# Fitting a nanobody to a bacterial abasic site processing protein

The site on this bacterial abasic site processing protein posed a problem of mixed chemistry. Nonpolar side chains on a helix and nearby strands lay beside loops with charged groups and exposed backbone. A binder had to cover the hydrophobic surface without stripping polar groups of water and leaving them unpaired.

Target sequence: MCGRFVQLTPPAALAALFGVDPTLSPLPNVPPRYNAAPTQDLMVVRRNPETGRRHLDLLRWGLVPSFAKGPSGGASLINARSETVAEKPTFRAAWRVRRRCIVPADAFYEWKAVDKRRQPFVISRADGSPMSFAGLWDGWKDPGTGQWLRTFTILTCPATERLRPLHERMPVILPDTDISAWLEGEEGAALMRSYPGEALRLTPVSTDVNSVRNEGPNLVEPLAPDEAAAAAALLAPSAV

Starting nanobody: EVQLVESGGGLVQAGGSLRLSCVASGIDFGKNSMAWYRQPPGNERDWVATIIGDIIAYADSVKGRFTVSRDNAKNTLYLQMNSLEPEDTATYYCWDFKNFIWGQGTLVTVSS

The predicted pose of the binder on its target:
């Protein structure tokens, strides 16, 4: 389950990267997130189909379907399997009307389980550029207040060989060349595939990230060389 | 060992200019995504500018006055700071998005 990520690239830089015109609407004013977690409001890129314009918006992580009775189920809908998203009742309506988004992420975390402990690894692009996670969003209107809650889920696929020692699933990461097709095109299903493992960097980090309450740049700091080597060895196959 | 070392800070009068350098060692930073941040005395570290490939973005407070550039042959990221104001007084840091490391910082003091 892809349940933690890093969103450091500032809103103005994301707007430039994704073709969002900041003069047409204000950008979010948010701090960097070194430990982005479910139920938080995080930046996503959406395209308004009526205007054709892209927007950088804050949406809550954990999808609440438009037909939901209340918002409480969203914390369990942080991922959607690409293999079944078009068919699952929870996601099918949003998928059919093409409520696709991009979740920009500088990195994500996955854990290697070792007995009773979990060793976190931060996973990022080899060149340090932001990843474009494929997302699905929906809007739920609170019948009591009349206010809209807009939420998102991250699409997942089978992990590449490189990531499989950590977890069987990974986020759908869109190549830069697929971003327009994802936001604007009619066919999204063919774009939901594994990202090349060789283009990803896996770096062991402090277990401080294990608590969602912790935040700050130390969470992505590389471990000292001896500690990093020991942690990286956890991913190696058994060797002679 | 991978290090970023900032230099070029100093004392300058308001309206003046400085050019900061961030030199990477232990890696070729190539076209890595990089950023400049600054920490005013007694305050949190604030974003200044980011470079991602050919895309450069600036904080509103420095737009039009500061310019980011890089020289890959020298493995160096630059921040050209013009029309400096006392509010620009801070320790300036570079950040490498690939390696998730900070430089040591260089102090800029702008006197009125």
């Amino acid at each position: 389950m892809c349940g933690r990520f890093v969103q450091l690239t500032p809103p103005a830089a994301l707007a430039a990267l994704f073709g969002v015109d900041p003069t047409l609407s204000p950008l979010p004013n948010v701090p960097p997130r070194y430990n982005a977690a479910p139920t938080q409001d995080l930046m996503v890129v959406r395209r308004n189909p009526e205007t054709g314009r892209r927007h950088l918006d804050l949406l809550r992580w954990g999808l609440v379907p438009s037909f939901a009775k209340g918002p409480s189920g969203g914390a369990s809908l942080i991922n959607a399997r690409s293999e079944t998203v078009a068919e699952k009742p929870t996601f099918r309506a949003a998928w059919r009307v093409r409520r696709r988004c991009i979740v920009p992420a500088d990195a994500f975390y996955e854990w290697k389980a070792v007995d009773k402990r979990r060793q976190p690894f931060v996973i990022s692009r080899a060149d340090g550029s932001p990843m474009s996670f494929a997302g699905l969003w929906d809007g739920w209107k609170d019948p009591g207040t009349g206010q809209w809650l807009r939420t998102f889920t991250i699409l997942t696929c089978p992990a590449t060989e490189r990531l499989r020692p950590l977890h069987e699933r990974m986020p759908v990461i869109l190549p830069d060349t697929d971003i327009s097709a994802w936001l604007e095109g009619e066919e999204g299903a063919a774009l939901m595939r594994s990202y090349p493992g060789e283009a990803l960097r896996l770096t062991p980090v402090s277990t401080d990230v294990n608590s969602v309450r912790n935040e700050g740049p130390n969470l992505v700091e590389p471990l000292a060389p001896d500690e990093a080597a020991a942690a990286a060895a956890l991913l190696a196959p058994s060797a002679v | 060992e991978v290090q970023l070392v900032e230099s070029g800070g100093g004392l300058v009068q308001a309206g003046g200019s400085l050019r900061l350098s961030c030199v990477a060692s232990g890696i070729d930073f190539g076209k890595n995504s990089m950023a400049w941040y600054r920490q005013p005395p007694g305050n949190e570290r604030d974003w200044v500018a980011t470079i991602i490939g050919d895309i450069i973005a600036y904080a509103d407070s420095v737009k039009g006055r500061f310019t980011v550039s890089r020289d890959n042959a020298k493995n160096t990221l630059y921040l050209q700071m013009n029309s400096l104001e006392p509010e620009d007084t801070a320790t300036y840091y570079c950040w490498d998005f690939k390696n998730f490391i900070w430089g040591q910082g260089t102090l800029v003091t702008v006197s009125s």

All structures were modeled, so every effect on binding is a prediction rather than a measurement. Numbering is sequential along each chain, not by an antibody scheme.

At the start, the nanobody's framework residue Trp47 and its CDR2 covered the target surface from Pro10 to Leu17. Ser33 in CDR1 met target Asp127, and CDR3 reached the strands. Each design added mutations to the reference, the best sequence so far.

## 1. F100M

F100M, in CDR3, was computed to be strongly unfavorable. Phe100 had nestled among target Leu8, Val122, Ser124 and Val220. The methionine design could not be placed reliably, so its contacts were unknown, but a flexible chain may have filled this space less well than a ring.

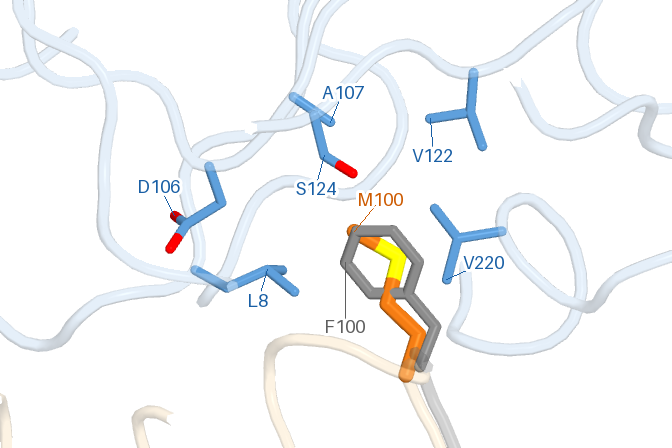
F100M near target Leu8, Val122 and Val220, with the old side chain gray, the new one orange and target residues blue. Dashes in these pictures mark polar contacts in a single prediction; a bond that most other predictions lack is treated as absent in the text.

## 2. F100Y

The prediction for F100Y was highly unfavorable, and no dependable pose emerged. Tyrosine kept the ring and added only a hydroxyl, which suggested that the largely nonpolar pocket lacked room or a suitable partner for that group.

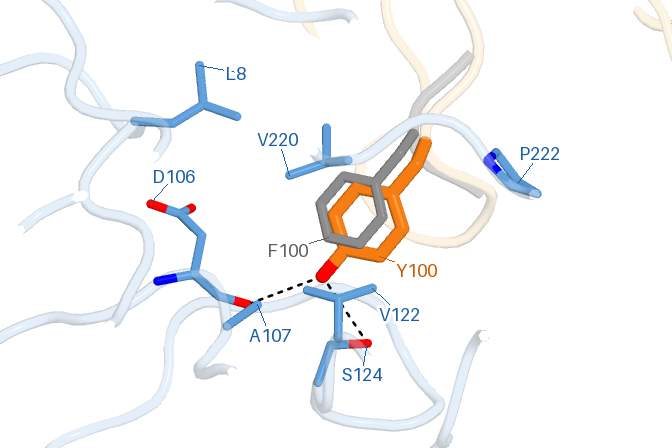
F100Y near target Val122, Ser124 and Val220.

## 3. F100L

F100L also came out as strongly unfavorable, with an uncertain binding geometry. Leucine is hydrophobic, but branched and smaller than phenylalanine. Together, these substitutions implied that shape mattered here as well as hydrophobicity, and Phe100 stayed.

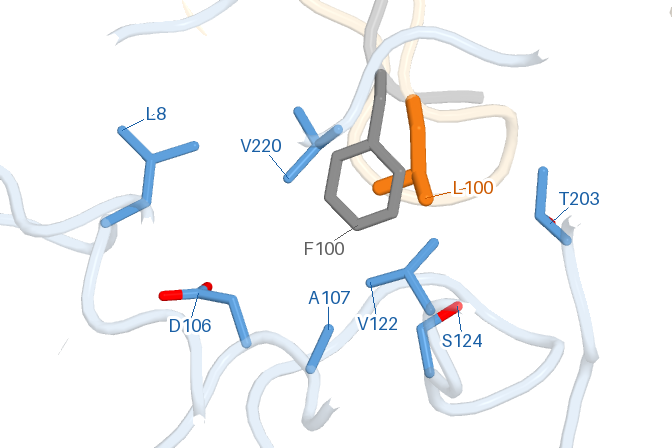
F100L near target Leu8, Val122 and Val220.

## 4. I55Y

In CDR2, I55Y was computed to be very unfavorable. Ile55 had rested against target Ala16, whereas tyrosine lay against Leu17. The bulky ring probably fitted this helical surface less well than an aliphatic chain.

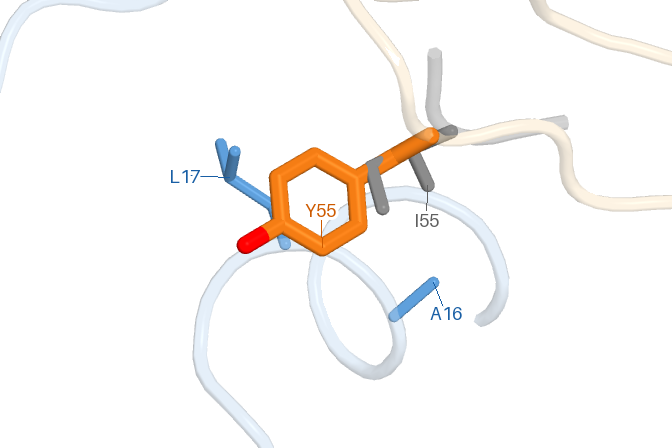
I55Y beside target Ala16 and Leu17.

## 5. I52R/I55L

The pair I52R/I55L was predicted to be strongly unfavorable. Ile52 had covered target Leu17 and Pro130, and Ile55 had touched Ala16, but the mutant had no trustworthy pose. Placing a charge against nonpolar surface was a plausible cost, although the two effects were not separated.

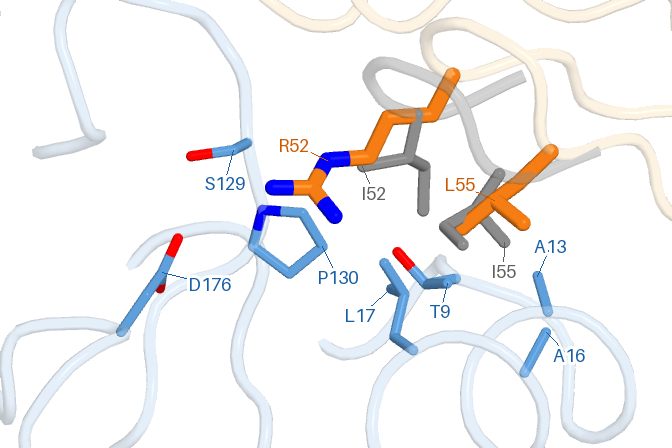
I52R/I55L near target Ala16, Leu17 and Pro130.

## 6. N32L

N32L, in CDR1, was computed to be favorable and became the reference. Asn32 had only grazed target Asp127, and leucine made no lasting contact, so any benefit was probably indirect. Neighboring Ser33 exchanged its backbone-to-backbone hydrogen bond with Asp127 for one from its side chain, and settled against target Gly128. Binder Ile52 gained contact with target Ser129, while Lys98 left target Ala126.

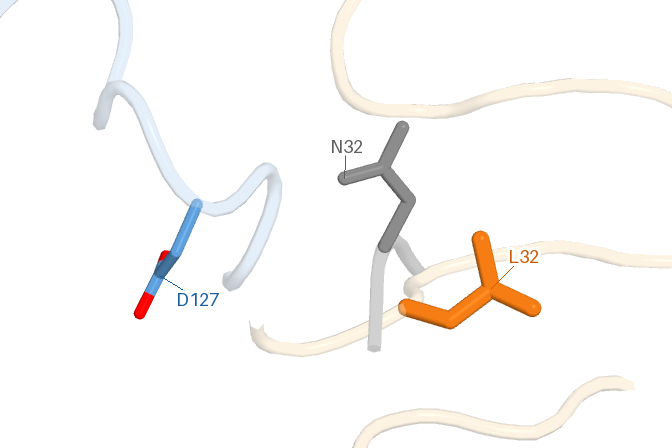
N32L beside target Asp127.

## 7. S33N/A57F

Combining CDR1 and CDR2 mutations in S33N/A57F gave a strongly unfavorable prediction and no reliable pose. Ser33 had bonded to the backbone of target Asp127, and Ala57 had sat against target Ala13. Either larger side chain might have crowded a close approach.

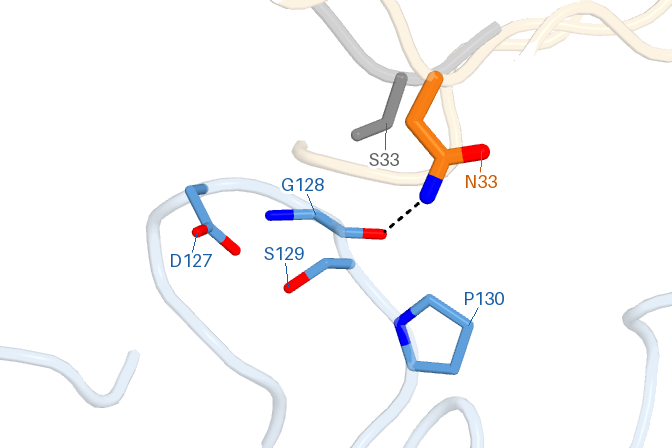
S33N near target Asp127, Gly128 and Ser129.

## 8. K98A

K98A, in CDR3, was computed to be unfavorable. Alanine kept lysine's contact with target Asp127 and made a backbone hydrogen bond to target Arg201. Binder Leu32 and Ser33 gained contacts with Asp127, while Phe100 traded target Val122 for Leu8. That shift may have been costly, but the contacts gave no clear explanation.

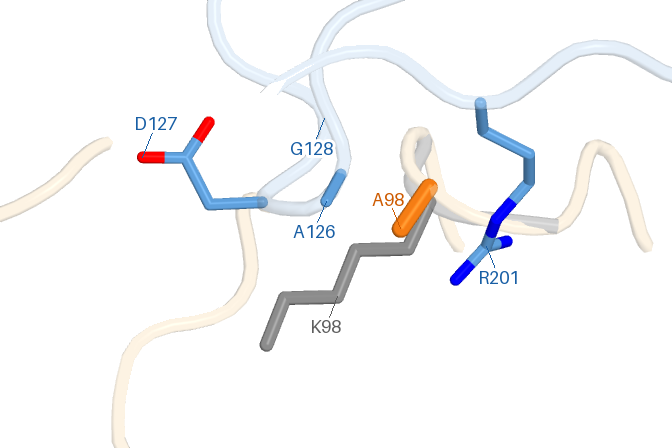
K98A near target Asp127 and Arg201.

## 9. I55L

On its own, I55L was unfavorable in the prediction. Both isomers touched target Ala16 and Leu17, and binder Phe100 gained contact with target Leu8, so lost contacts did not explain the result. The penalty was smaller than in design 5, hinting that Arg52 had contributed there.

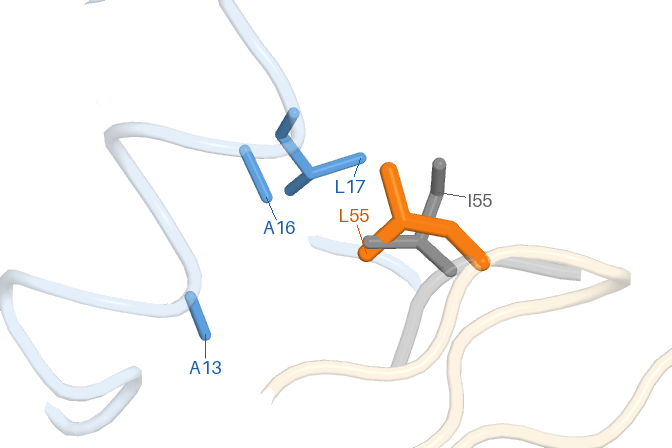
I55L near target Ala13, Ala16 and Leu17.

## 10. G53R/I55M

The CDR2 pair G53R/I55M was computed to be favorable and joined Leu32 in the reference. Gly53 had made no stable contact, whereas arginine formed salt bridges with target Asp127 and Asp176 and a hydrogen bond to Ser129. These apparently outweighed repulsion from nearby target Arg125. Met55 kept the contacts with target Ala16 and Leu17 and added Ala13, so either mutation could have contributed.

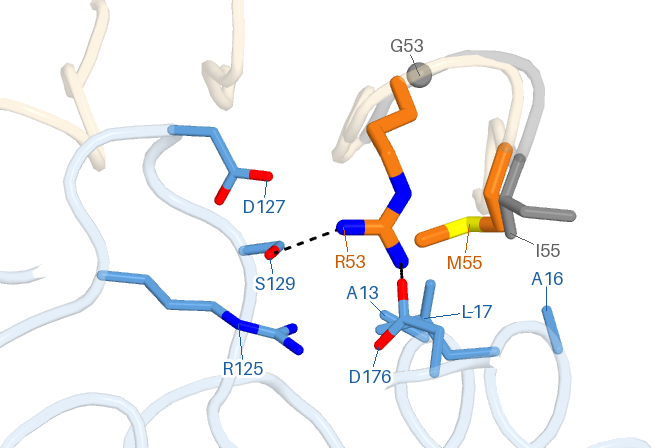
G53R/I55M near target Ala13, Leu17, Asp127 and Asp176.

## 11. R53Y

For R53Y, the computed effect was strongly unfavorable. Tyrosine hydrogen-bonded to target Asp127 and lay against it and Ser129, but both salt bridges disappeared. Packing and a neutral hydrogen bond seemed a poor substitute for charge pairing.

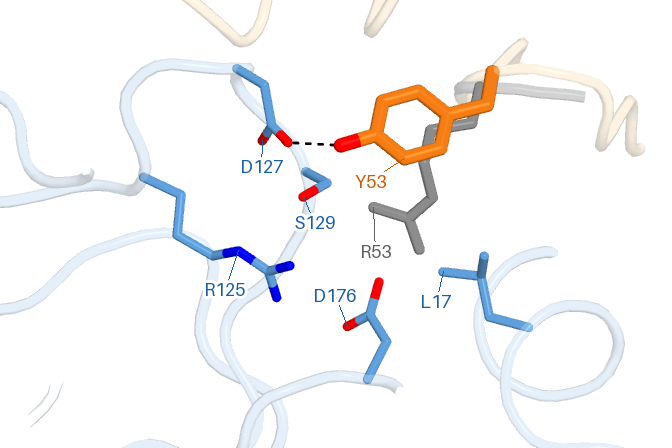
R53Y near target Asp127, Ser129 and Asp176.

## 12. N99H

N99H, in CDR3, was predicted to be favorable and was carried forward. Asn99 had hydrogen-bonded to target Arg201, while histidine only brushed Arg201 and Pro222. These contacts did not account for the gain, though a surface hydrogen bond can be worth little when water competes for it.

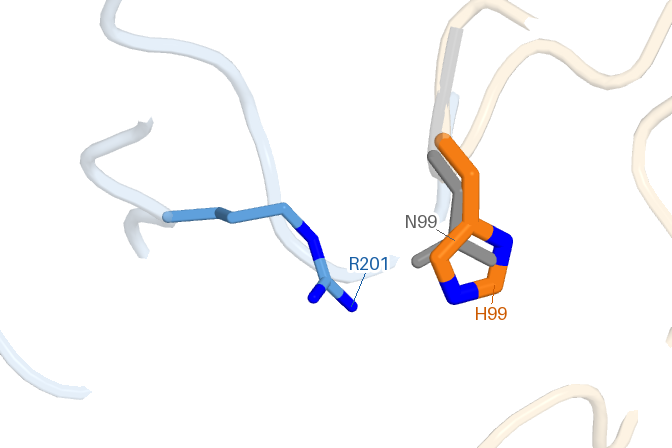
N99H beside target Arg201.

## 13. I52H

I52H was computed to be highly unfavorable. Ile52 had fitted against target Leu17, Ser129 and Pro130, and the histidine design could not be positioned with confidence. Like design 5, this was consistent with a need for a nonpolar side chain here.

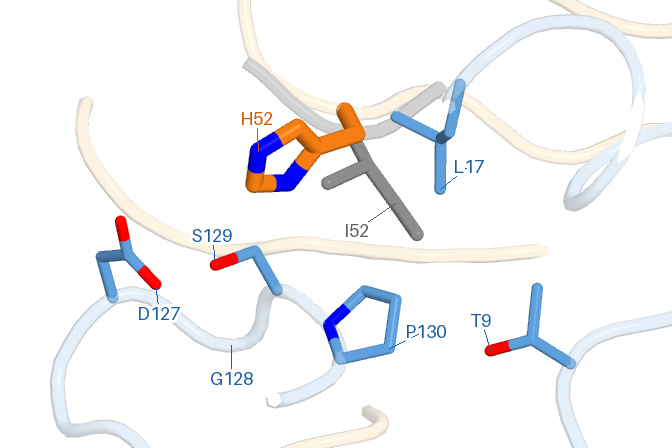
I52H, laid onto the earlier design's pose, near target Leu17, Ser129 and Pro130.

## 14. R53Q

A strongly unfavorable prediction followed R53Q. Glutamine scarcely reached target Asp127, losing both salt bridges and the bond to Ser129, and binder Phe97 lost contact with target Leu8. Two different neutral replacements thus pointed to the value of arginine's charge and reach.

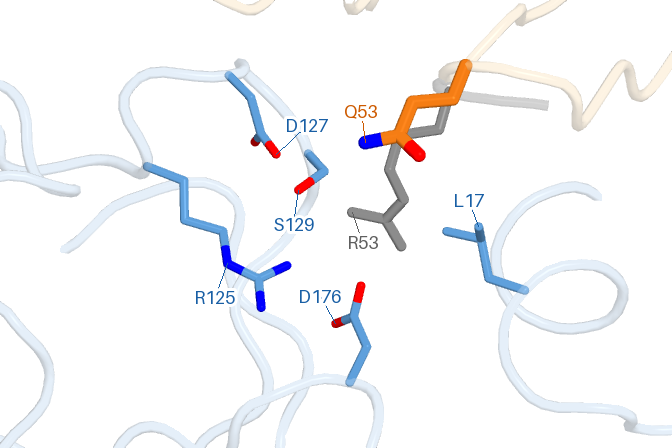
R53Q near target Asp127, Ser129 and Asp176.

## 15. A57V

A57V was computed to be unfavorable. Valine touched target Ala12 as well as Ala13, but binder Met55 lost Ala13, Ile52 lost target Ser129, and CDR1 rearranged its contacts with the Asp127 loop. The added bulk may have nudged neighboring residues out of place.

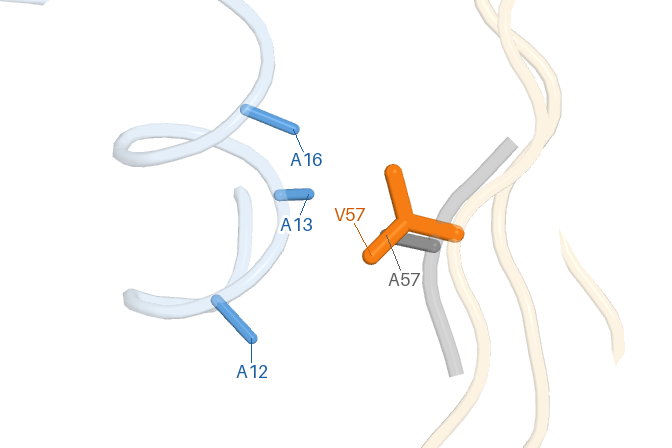
A57V near target Ala12, Ala13 and Ala16.

## 16. K98A/F100R

Together, K98A/F100R came out as unfavorable. Ala98 preserved lysine's contacts. Arg100 still touched target Val220 and hydrogen-bonded to its backbone, Ser124 and Thr203, but gave up phenylalanine's packing against Ala107 and Val122. Binder Trp95 lost target Leu8, while CDR1 gained loop contacts.

The new bonds may explain why the penalty was milder than for earlier Phe100 replacements, although the reference differed. Because K98A had been unfavorable alone, arginine's share remained unclear.

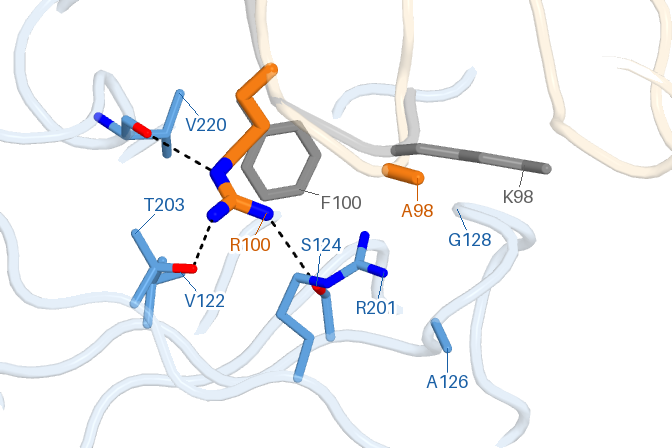
K98A/F100R near target Ser124, Arg201, Thr203 and Val220.

## 17. Y58W

Y58W, in CDR2, was computed to be strongly unfavorable. Both rings only skimmed target Ala12, so direct contacts offered no explanation. Farther away, binder Ser33 lost its hydrogen bond to target Asp127, and Lys98 moved from Asp127 to Ala126, suggesting a shift in how the nanobody sat.

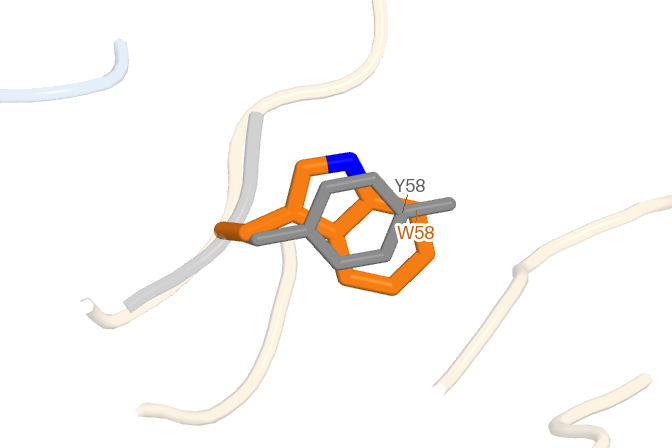
Y58W, with no target residue close enough to be drawn.

## What the target wanted from a binder

The best sequence was design 12, carrying N32L/G53R/I55M/N99H, and its binding was computed to be far more favorable than that of the starting nanobody.

Final nanobody: EVQLVESGGGLVQAGGSLRLSCVASGIDFGKLSMAWYRQPPGNERDWVATIIRDMIAYADSVKGRFTVSRDNAKNTLYLQMNSLEPEDTATYYCWDFKHFIWGQGTLVTVSS

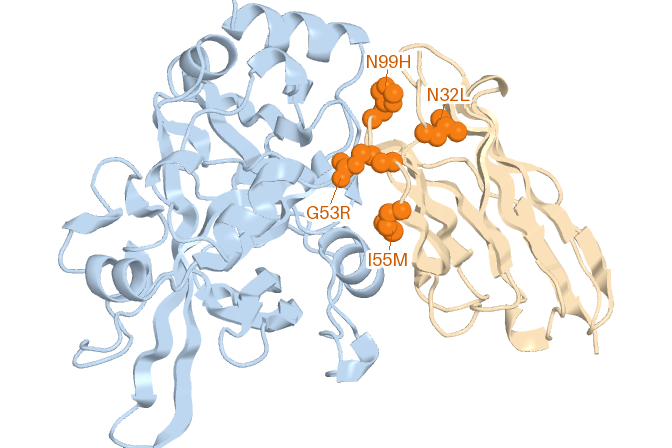
The final complex, with the target pale blue, the binder pale orange and side chains that differ from the start as orange spheres.

The predictions favored closely fitted hydrophobic side chains: phenylalanine at 100 against target Ala107, Val122 and Val220, and isoleucine at 52 against target Leu17 and Pro130. They also favored a long, positive side chain at 53, with arginine pairing with target Asp127 and Asp176.

Small residues suited the close approaches, with Ser33 bonding to the target's loop backbone and Ala57 lying against its helix. Methionine at 55 spanned that helix, though its benefit was never isolated. Leu32, Tyr58, Lys98 and His99 were preferred for less evident reasons. Binder Trp47, Trp95, Phe97 and Ile101 supplied further packing but were not varied.

The predictions argued against replacing Phe100 even conservatively, putting polar groups at 52, removing the charge at 53, using tyrosine or leucine at 55, and adding bulk at 57 or 58.